The target was the N-terminal domain-containing protein annotated as type II secretion system protein GspE, from Clostridium; the sequence used may be a single domain of it. Its binding site spanned helices, loops and a strand, with hydrophobic side chains bordered by charged ones.

Target sequence: MNKFNKKRLGDLLVESGKITENQLTKELERQRITGIKLGELLVKDNILTEDDIIDVLEYQLGVQRVYLDMIRLDKKAVRSIPQNLAEKYTLIAIGYDEDKIKVAMVDPLNVFAIDDVYISTGKQVIPFIESKASIKAAIDKYYSSENVEKAAEELSK

Starting design, a 65-residue minibinder with three helices: MKLSEESGPGLAWALADTDDPEAWREFIRELKEYFKEKPKVFANYKNILKSLEEVLKELEEEAKQ

Structure prediction before any mutation:
Amino acid sequence: MNKFNKKRLGDLLVESGKITENQLTKELERQRITGIKLGELLVKDNILTEDDIIDVLEYQLGVQRVYLDMIRLDKKAVRSIPQNLAEKYTLIAIGYDEDKIKVAMVDPLNVFAIDDVYISTGKQVIPFIESKASIKAAIDKYYSSENVEKAAEELSK
Amino acid sequence: MKLSEESGPGLAWALADTDDPEAWREFIRELKEYFKEKPKVFANYKNILKSLEEVLKELEEEAKQ
């Protein structure tokens, strides 16, 4: 029901059987002692997956996940963001929504990244979430084609 | 997954995985201050704040039970 749509990371992992409640209690105590955040400890222990983190972020922030391998990106929107910026922040534009730009990001609250996209495009950003690996693959795919096209355009002037 | 300033505060907050209402209030307050300085760059920040406030409301309701 609606209760399951509002899960925190620890609750999700216990319910899915990836850890027990006893393990969660142990990791919370390690957090108290070490000051290392629960999620970081779980990543170190290879318990936590990126999909788990994305699920929590979608729930808590109310942002949508995009699946970059299932859609075609708007090449004009992609080109409006320099490749070095896309690589620096691990983001890629998806397309436009009226006068706004939709951008897939690892962290939809990375305000430095959003600021730089706004400066580059003049457009307000609608952030979406996606895995780091998927975004990097899309950058390789779409900016490789753009680099070839850009070089051809320079030659054809 | 490695945390960095480039990944931003959303990921850091999710990995903290707290249900403490005071921690949630502080996070929301910090984000409100941040969005107040940068209202033109985020198209949907009000929806993000609303989503976080709904989670806080439910944590407060659970604490009263």

At the start, binder helix 1 met target Leu38 and Asp107, and helix 2 covered target Leu109 and Val111. Helix 3 ran from target Ile114, Tyr118 and Val125 past Leu61 to Lys6, while binder Lys38 formed a salt bridge with target Asp115. All structures were computed, so every binding effect here is a prediction, not a measurement. Every swap was made in the binder.

## Candidate 1

I called p.Met1Phe, p.Ser7Asn and p.Gly8Ala neutral for predicted binding relative to the start. Gly8 had only brushed target Asp107, whereas the methyl of Ala8 rested against target Asn110 and Phe112. Position 7 lost its faint contacts, and position 1 had no lasting partner either way. The new packing brought no net benefit, and the starting design stayed.

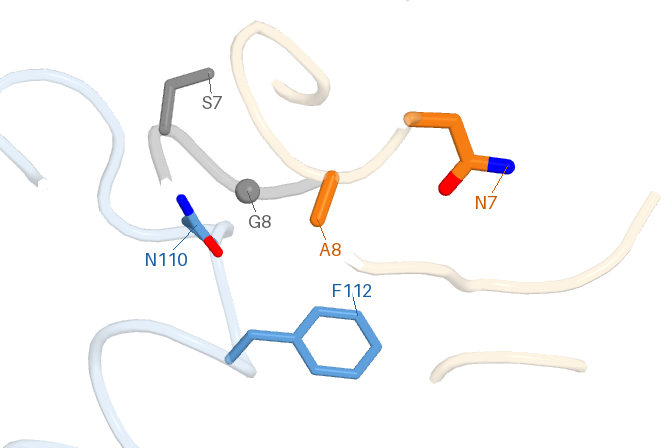
The p.Gly8Ala and p.Ser7Asn swaps near target Asn110 and Phe112, with old side chains in gray, new ones in orange and target residues in blue. Throughout, dashed lines are the polar contacts of just the one model drawn; the discussion ignores those that don't recur across predictions.

## Candidate 2

The p.Val41Phe and p.Ser51Tyr variant was predicted to lose affinity and was dropped. Val41 had fitted against target Ile114 and Tyr118 while its backbone hydrogen-bonded to that of target Val125, and Ser51 had lain against target Leu61. The variant could not be placed reliably. Aromatic rings may have been too bulky for these close approaches of helix 3, but either swap could have been responsible.

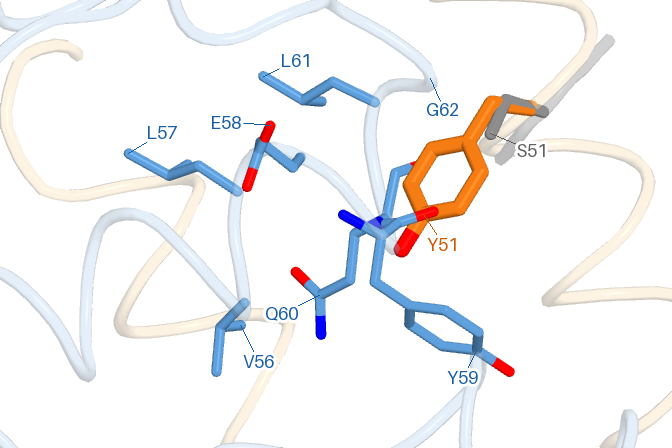
The p.Ser51Tyr swap overlaid on the earlier pose, beside target residues Val56 through Gly62.

## Candidate 3

With the starting design as the baseline, p.Ala16Gly, p.Lys36Glu and p.Ser51Ala lowered the computed affinity. Only Ser51 had held a steady contact, with target Leu61, and the new binding geometry was uncertain. Glycine might have loosened helix 1, though the contacts did not establish a cause. None of the swaps was kept.

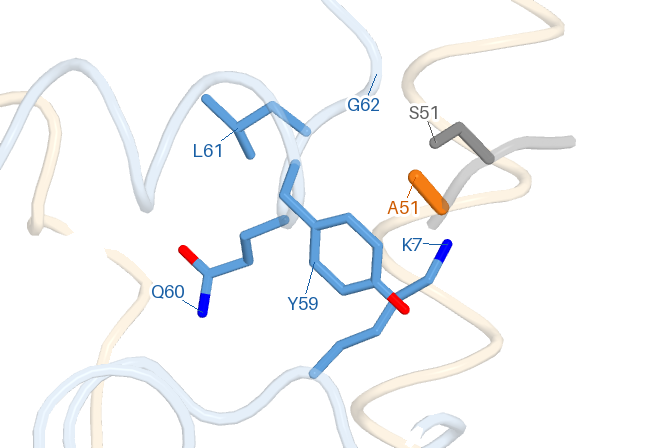
The p.Ser51Ala swap near target Lys7, Gln60 and Leu61.

## Candidate 4

Looked at p.Pro9Tyr with p.Asp19Thr. Predicted call: no real change in binding. Pro9 had grazed target Asp107; the longer Tyr9 reached target Glu40 and Val106 and hydrogen-bonded to target Glu50. Thr19 stayed against target Arg8, as Asp19 had, and binder Glu58 gained a hydrogen bond to target Tyr59. Exposed hydrogen bonds compete with water, which may explain the lack of gain. The starting design stayed.

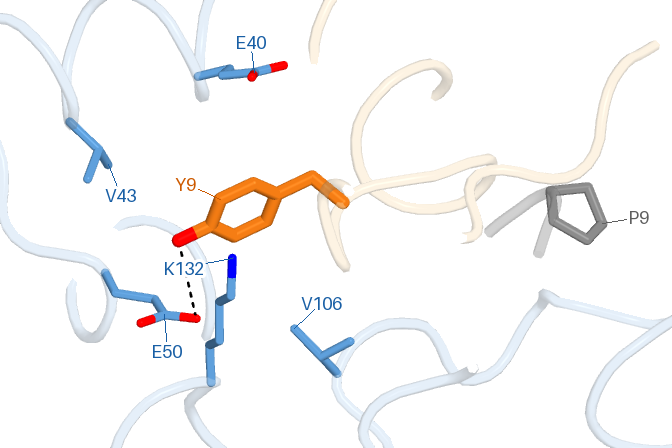
The p.Pro9Tyr swap among target Glu40, Glu50 and Val106.

## Candidate 5

I called p.Leu15Ala, p.Phe35Leu and p.Ala43Leu a losing set for predicted binding, and it was discarded. Ala43 had nestled against target Lys100, Gln124 and Ile126, with a backbone hydrogen bond to target Val125. No dependable complex emerged for the variant. Leucine may have crowded that strand, or shrinking Leu15 and Phe35, neither in lasting contact with the target, may have disturbed the binder's own packing.

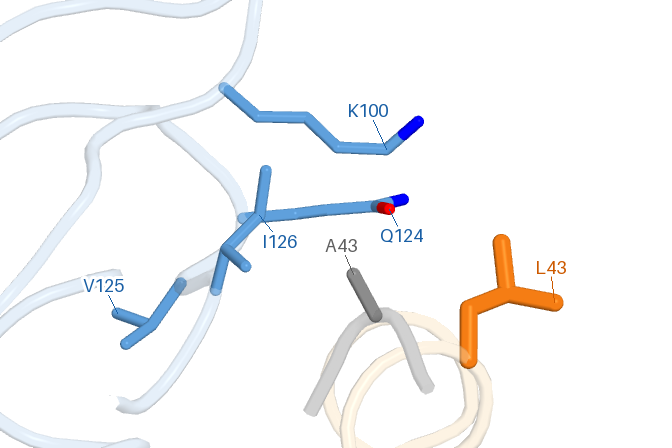
The p.Ala43Leu swap beside target Lys100, Gln124, Val125 and Ile126.

## Candidate 6

The p.Met1Leu and p.Ser7Glu variant was expected to keep about the affinity of the starting design, which it did not replace. Ser7 had lightly touched target Asp107 and Asn110, and neither new residue found a stable partner. Together with candidate 1, this suggested that loop positions 1 and 7 were tolerant because they lay mostly outside the interface.

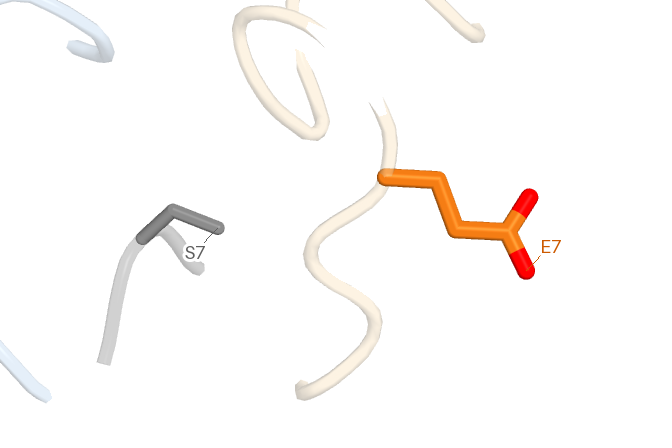
The p.Ser7Glu swap, with no target residue near enough to draw.

## Candidate 7

Against the starting design, p.Leu15Tyr, p.Ala16Tyr and p.Trp24His lowered predicted affinity and were set aside. Positions 15 and 16 had not steadily engaged the target, and Trp24 had only skimmed target Gln60. The variant's placement was unresolved. Added bulk on helix 1 and a smaller, more polar ring on helix 2 could have upset the bundle, but that remained a guess.

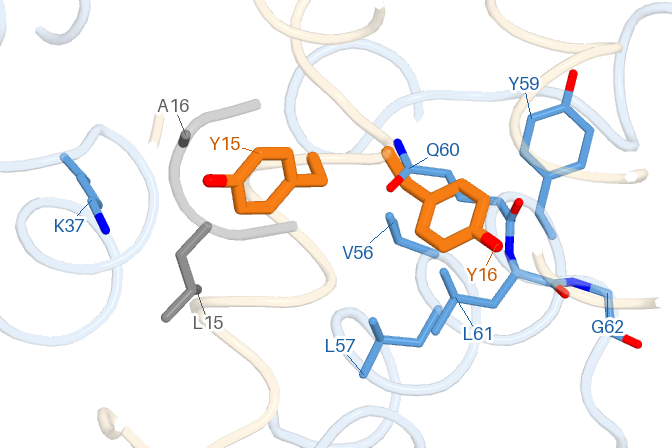
The p.Ala16Tyr and p.Leu15Tyr swaps overlaid on the earlier pose, near target Lys37, Val56, Leu57 and Gln60.

## Candidate 8

Looked at p.Pro9Phe, p.Val55Ile and p.Glu62Lys. Predicted call: reduced binding, so they were not kept. The old residues had made glancing contact with target Asp107, Gln60 and Arg8, respectively, and the new complex was too uncertain to read. Lys62 would have brought a positive charge near target Arg8, making repulsion a plausible cause, though it was never tested alone.

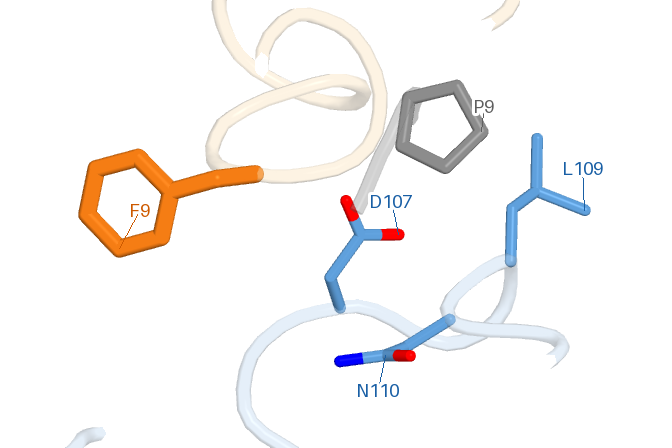
The p.Pro9Phe swap overlaid on the earlier pose, near target Asp107, Leu109 and Asn110.

## Candidate 9

I called p.Ser4Thr, p.Tyr34Phe and p.Ser51Asn a winning set for predicted binding, and it became the best design so far. Phe34, lacking the tyrosine hydroxyl, remained on target Val111 and also met target Asp115. Asn51 kept the contact with target Leu61 and added a hydrogen bond to target Lys7, while Thr4 just reached target Phe112.

Elsewhere, binder Phe35 settled on target Val111, and binder Asp17 and Asn47 hydrogen-bonded to the backbones of target Gly39 and Gly62, respectively. All three helices seemed better seated, but no single swap could take the credit.

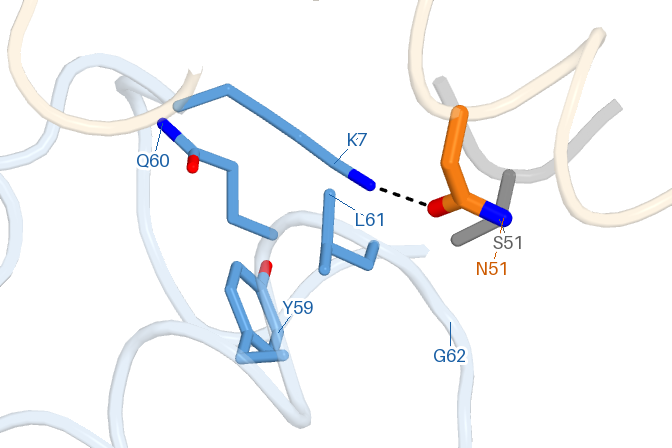
The p.Ser51Asn swap beside target Lys7, Leu61 and Gly62.

## Candidate 10

The p.Phe42Tyr and p.Asn44Ser variant was predicted to gain affinity over candidate 9, and both swaps were carried forward. Asn44 had lacked a steady partner, but Ser44 sat against target Val125 and hydrogen-bonded to its backbone. Tyr42 gave up the contacts Phe42 had made with target Ile114 and Pro127.

The surroundings rearranged too. A backbone hydrogen bond to target Gln124 passed from binder Lys40 to Ala43, binder Tyr45 bonded to the backbone of target Pro108, and binder Phe34 reached target Phe112. Binder Trp13 left target Leu57, and binder Val41 left target Ile114. I inferred that the new fit along the strand and loop outweighed the lost packing.

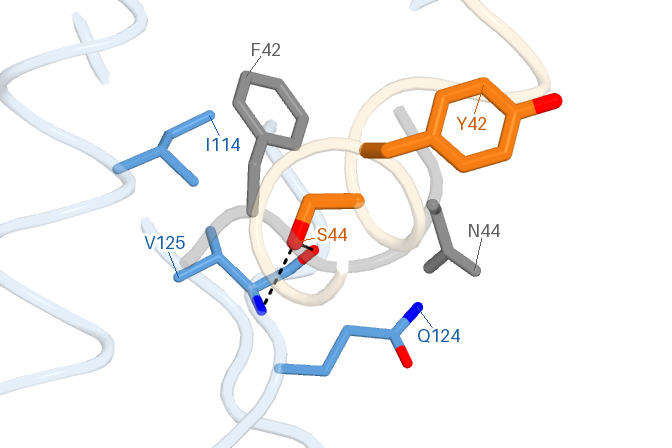
The p.Phe42Tyr and p.Asn44Ser swaps near target Ile114, Gln124 and Val125.

## Candidate 11

With the best design so far as the baseline, p.Ala14Asp raised the modelled affinity and was kept. Ala14 had made no lasting contact, whereas Asp14 lay against target Lys37 and formed a salt bridge with it. Binder Leu11 also gained packing with target Leu109, and binder Trp13 returned to target Leu57. This gain belonged to a single swap, probably because pairing opposite charges helped seat helix 1.

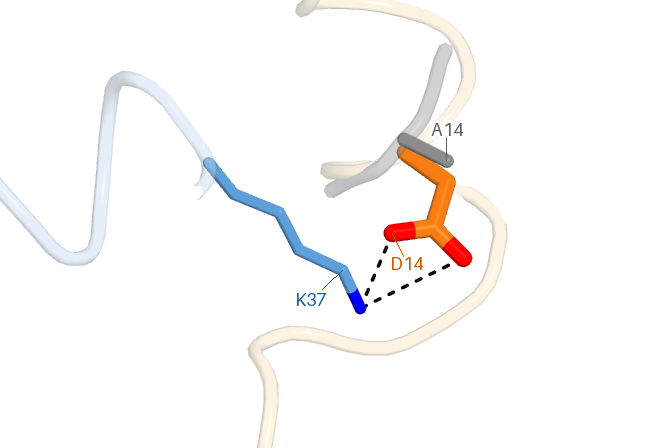
The p.Ala14Asp swap next to target Lys37.

## Candidate 12

Looked at p.Ser44Asn. Predicted call: sharply reduced binding compared with candidate 11, so Ser44 stayed. Restoring asparagine removed the hydrogen bond to the backbone of target Val125. Binder Ala43 lost its bond to target Gln124, and binder Tyr45 came away from target Pro108. New contacts with target Asn110, Asp115 and Gln124 did not compensate. This reversal isolated position 44, where a short hydroxyl side chain apparently fitted the strand as a longer amide could not.

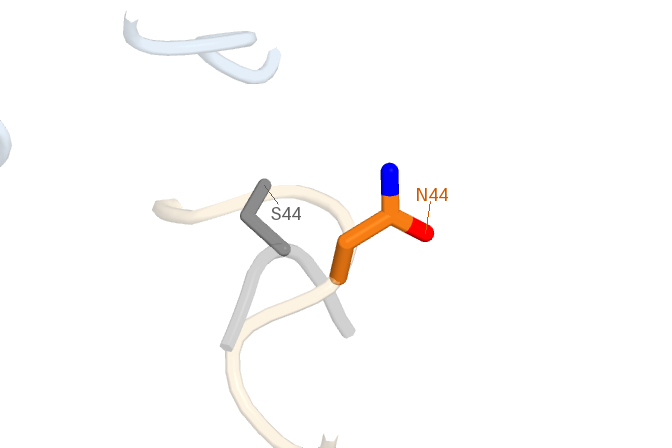
The p.Ser44Asn swap, with no target residue within drawing distance.

## Candidate 13

I called p.Phe34Leu, p.Phe35Met and p.Tyr45Lys a heavy loss for predicted binding, and candidate 11 remained in place. Both phenylalanines had covered target Val111, with Phe34 also on target Phe112. Tyr45 had lain among target Pro108, Leu109, Val111 and Ile114 while hydrogen-bonding to the backbone there. The variant had no trustworthy bound structure. Removing these rings and adding a charge probably suited the hydrophobic patch poorly, although the separate costs were unknown.

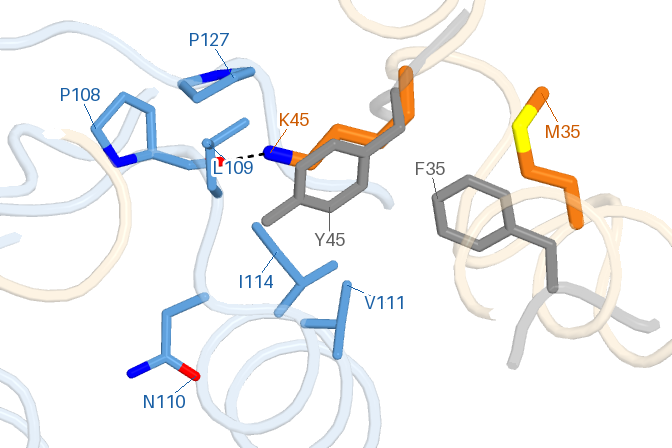
The p.Tyr45Lys and p.Phe35Met swaps near target Pro108, Leu109, Val111 and Ile114.

## Candidate 14

The p.Phe34His and p.Asn47Asp variant was predicted to lose affinity relative to the best design so far and was dropped. His34 kept target Val111 and hydrogen-bonded to target Asp115, but let go of target Phe112. Asp47 lost the bond to the backbone of target Gly62, perhaps because a carboxylate cannot donate a hydrogen bond as an amide can. Binder Tyr45 also lost its bonds to target Asn110 and Val111, while binder Val41 gained contact with target Tyr118.

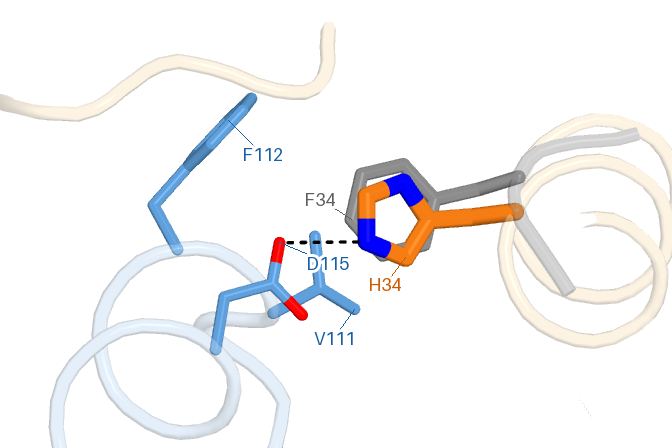
The p.Phe34His swap beside target Val111, Phe112 and Asp115.

## Candidate 15

With candidate 11 as the baseline, p.Pro9Ala, p.Leu52Ile and p.Glu58Tyr raised predicted affinity, giving a new best design so far. Glu58 had only grazed target Asn5 and Lys7, but Tyr58 lay along target Lys6, Lys7 and Arg8, whose long side chains offer a ring plenty of surface. Ile52 turned a light touch on target Leu61 into steady packing.

Ala9 gave up proline's contact with target Lys37, and binder Asp14 also eased away from that lysine. Binder Trp13 moved from target Leu57 to target Leu9, Gly39 and Leu48. The benefit could have come from helix 1, helix 3 or both.

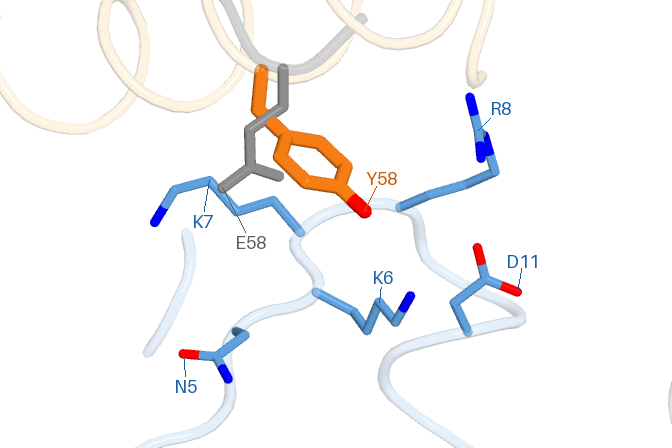
The p.Glu58Tyr swap alongside target Lys6, Lys7 and Arg8.

## Candidate 16

Looked at p.Leu3Lys, p.Asp14Ala and p.Ala16Gly. Predicted call: greatly reduced binding compared with candidate 15, so none was kept. Leu3 had covered target Val111 and Phe112, which Lys3 abandoned. Position 14 lost its charge and its remaining light contact with target Lys37. Ala16 had skimmed target Leu9, Val56, Leu57 and Gln60, whereas Gly16, like Ala14, only brushed target Leu9.

The binder shifted, losing other contacts with target Leu57, Leu109 and Phe112 despite small gains along helix 3. Lost hydrophobic cover, lost charge pairing and a more flexible helix could each have contributed.

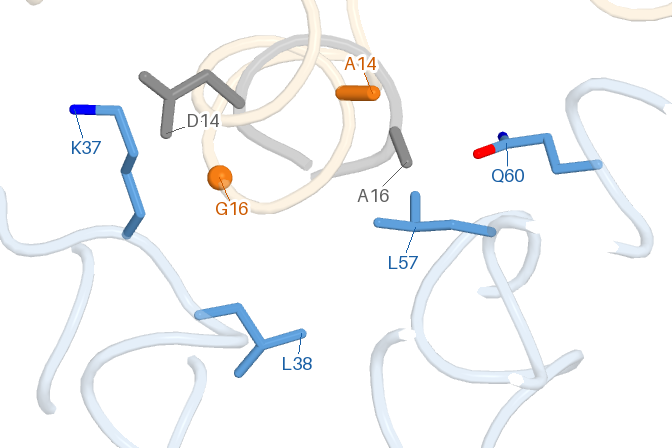
The p.Ala16Gly and p.Asp14Ala swaps near target Lys37, Leu38, Leu57 and Gln60.

## Candidate 17

I called p.Gly8Ala with p.Ile52Leu a loser for predicted binding by a wide margin, and candidate 15 stood. Ala8 gained contact with target Phe112, while position 52 switched from target Leu61 to Leu109. Some contacts formed elsewhere, but binder Trp13 left target Leu48 and binder Asp17 lost its packing with target Leu9 and Gly39. Ala8 had been tolerated in candidate 1, so I suspected the change in branching at position 52, though the different backgrounds left that open.

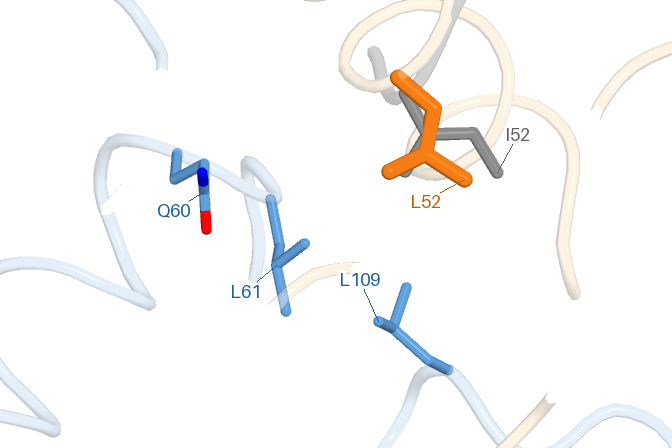
The p.Ile52Leu swap among target Gln60, Leu61 and Leu109.

## Candidate 18

The p.Lys40Arg and p.Asn51Ser variant was expected to roughly match the affinity of the best design so far and was not adopted. Arg40 lay against target Tyr118 just as lysine had. Asn51 had contacted target Leu61 and Gly62; Ser51 kept the former and hydrogen-bonded to its backbone. Binder Ser44 gained contact with target Ile114, but binder Tyr45 and Asn47 lost bonds to target Val111 and Gly62, respectively. The changes seemed to cancel.

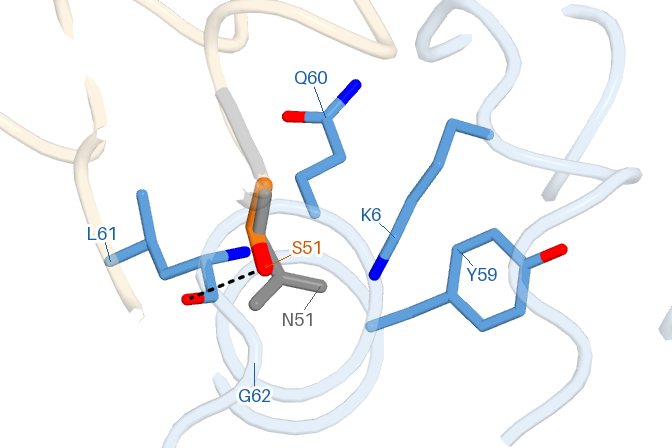
The p.Asn51Ser swap beside target Gln60, Leu61 and Gly62.

## The resulting design

Candidate 15 was the best overall, with predicted binding far better than the start's. It carried p.Ser4Thr, p.Pro9Ala, p.Ala14Asp, p.Tyr34Phe, p.Phe42Tyr, p.Asn44Ser, p.Ser51Asn, p.Leu52Ile and p.Glu58Tyr, and its interface was modelled with confidence.

Final sequence: MKLTEESGAGLAWDLADTDDPEAWREFIRELKEFFKEKPKVYASYKNILKNIEEVLKYLEEEAKQ

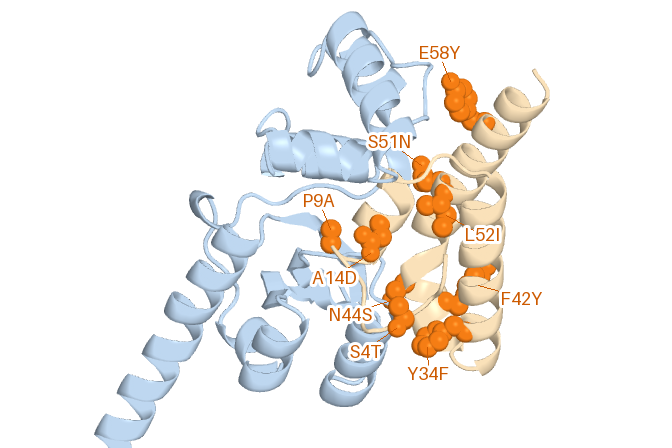
The whole final complex, with the target in pale blue, the binder in pale orange and side chains that differ from the start as orange spheres.

The predictions favored hydrophobic cover over target Pro108 through Ile114, supplied by binder Leu3, Leu11, Phe27, Phe34, Phe35 and Tyr45, the last also bonding to the target's backbone. They also favored small polar side chains that could reach that backbone elsewhere: binder Ser44 at target Val125 and, less certainly, binder Asn47 at target Gly62. Ser44 and an acidic residue at binder position 14, near target Lys37, were the choices supported by single swaps, although the latter contact was faint by the end.

On helix 3, the favored combination put Ile52 against target Leu61 and an aromatic Tyr58 along target Lys6 through Arg8. Binder Trp13 and Asp17 held helix 1 around target Leu9 and Gly39. Salt bridges joined binder Asp19 and Glu62 to target Arg8, and binder Lys38 to target Asp115. Binder positions 1 and 7 appeared tolerant, 40 accepted lysine or arginine, and 51 accepted serine or asparagine.

The clearest thing to avoid in the binder was asparagine at 44. With less certainty, because the swaps came in groups, the predictions also disfavored extra bulk at 41 and 43, tyrosine at 51, glycine or tyrosine at 16, lysine at 3, 45 or 62, leucine at 52, and loss of the phenyl rings at 34 and 35.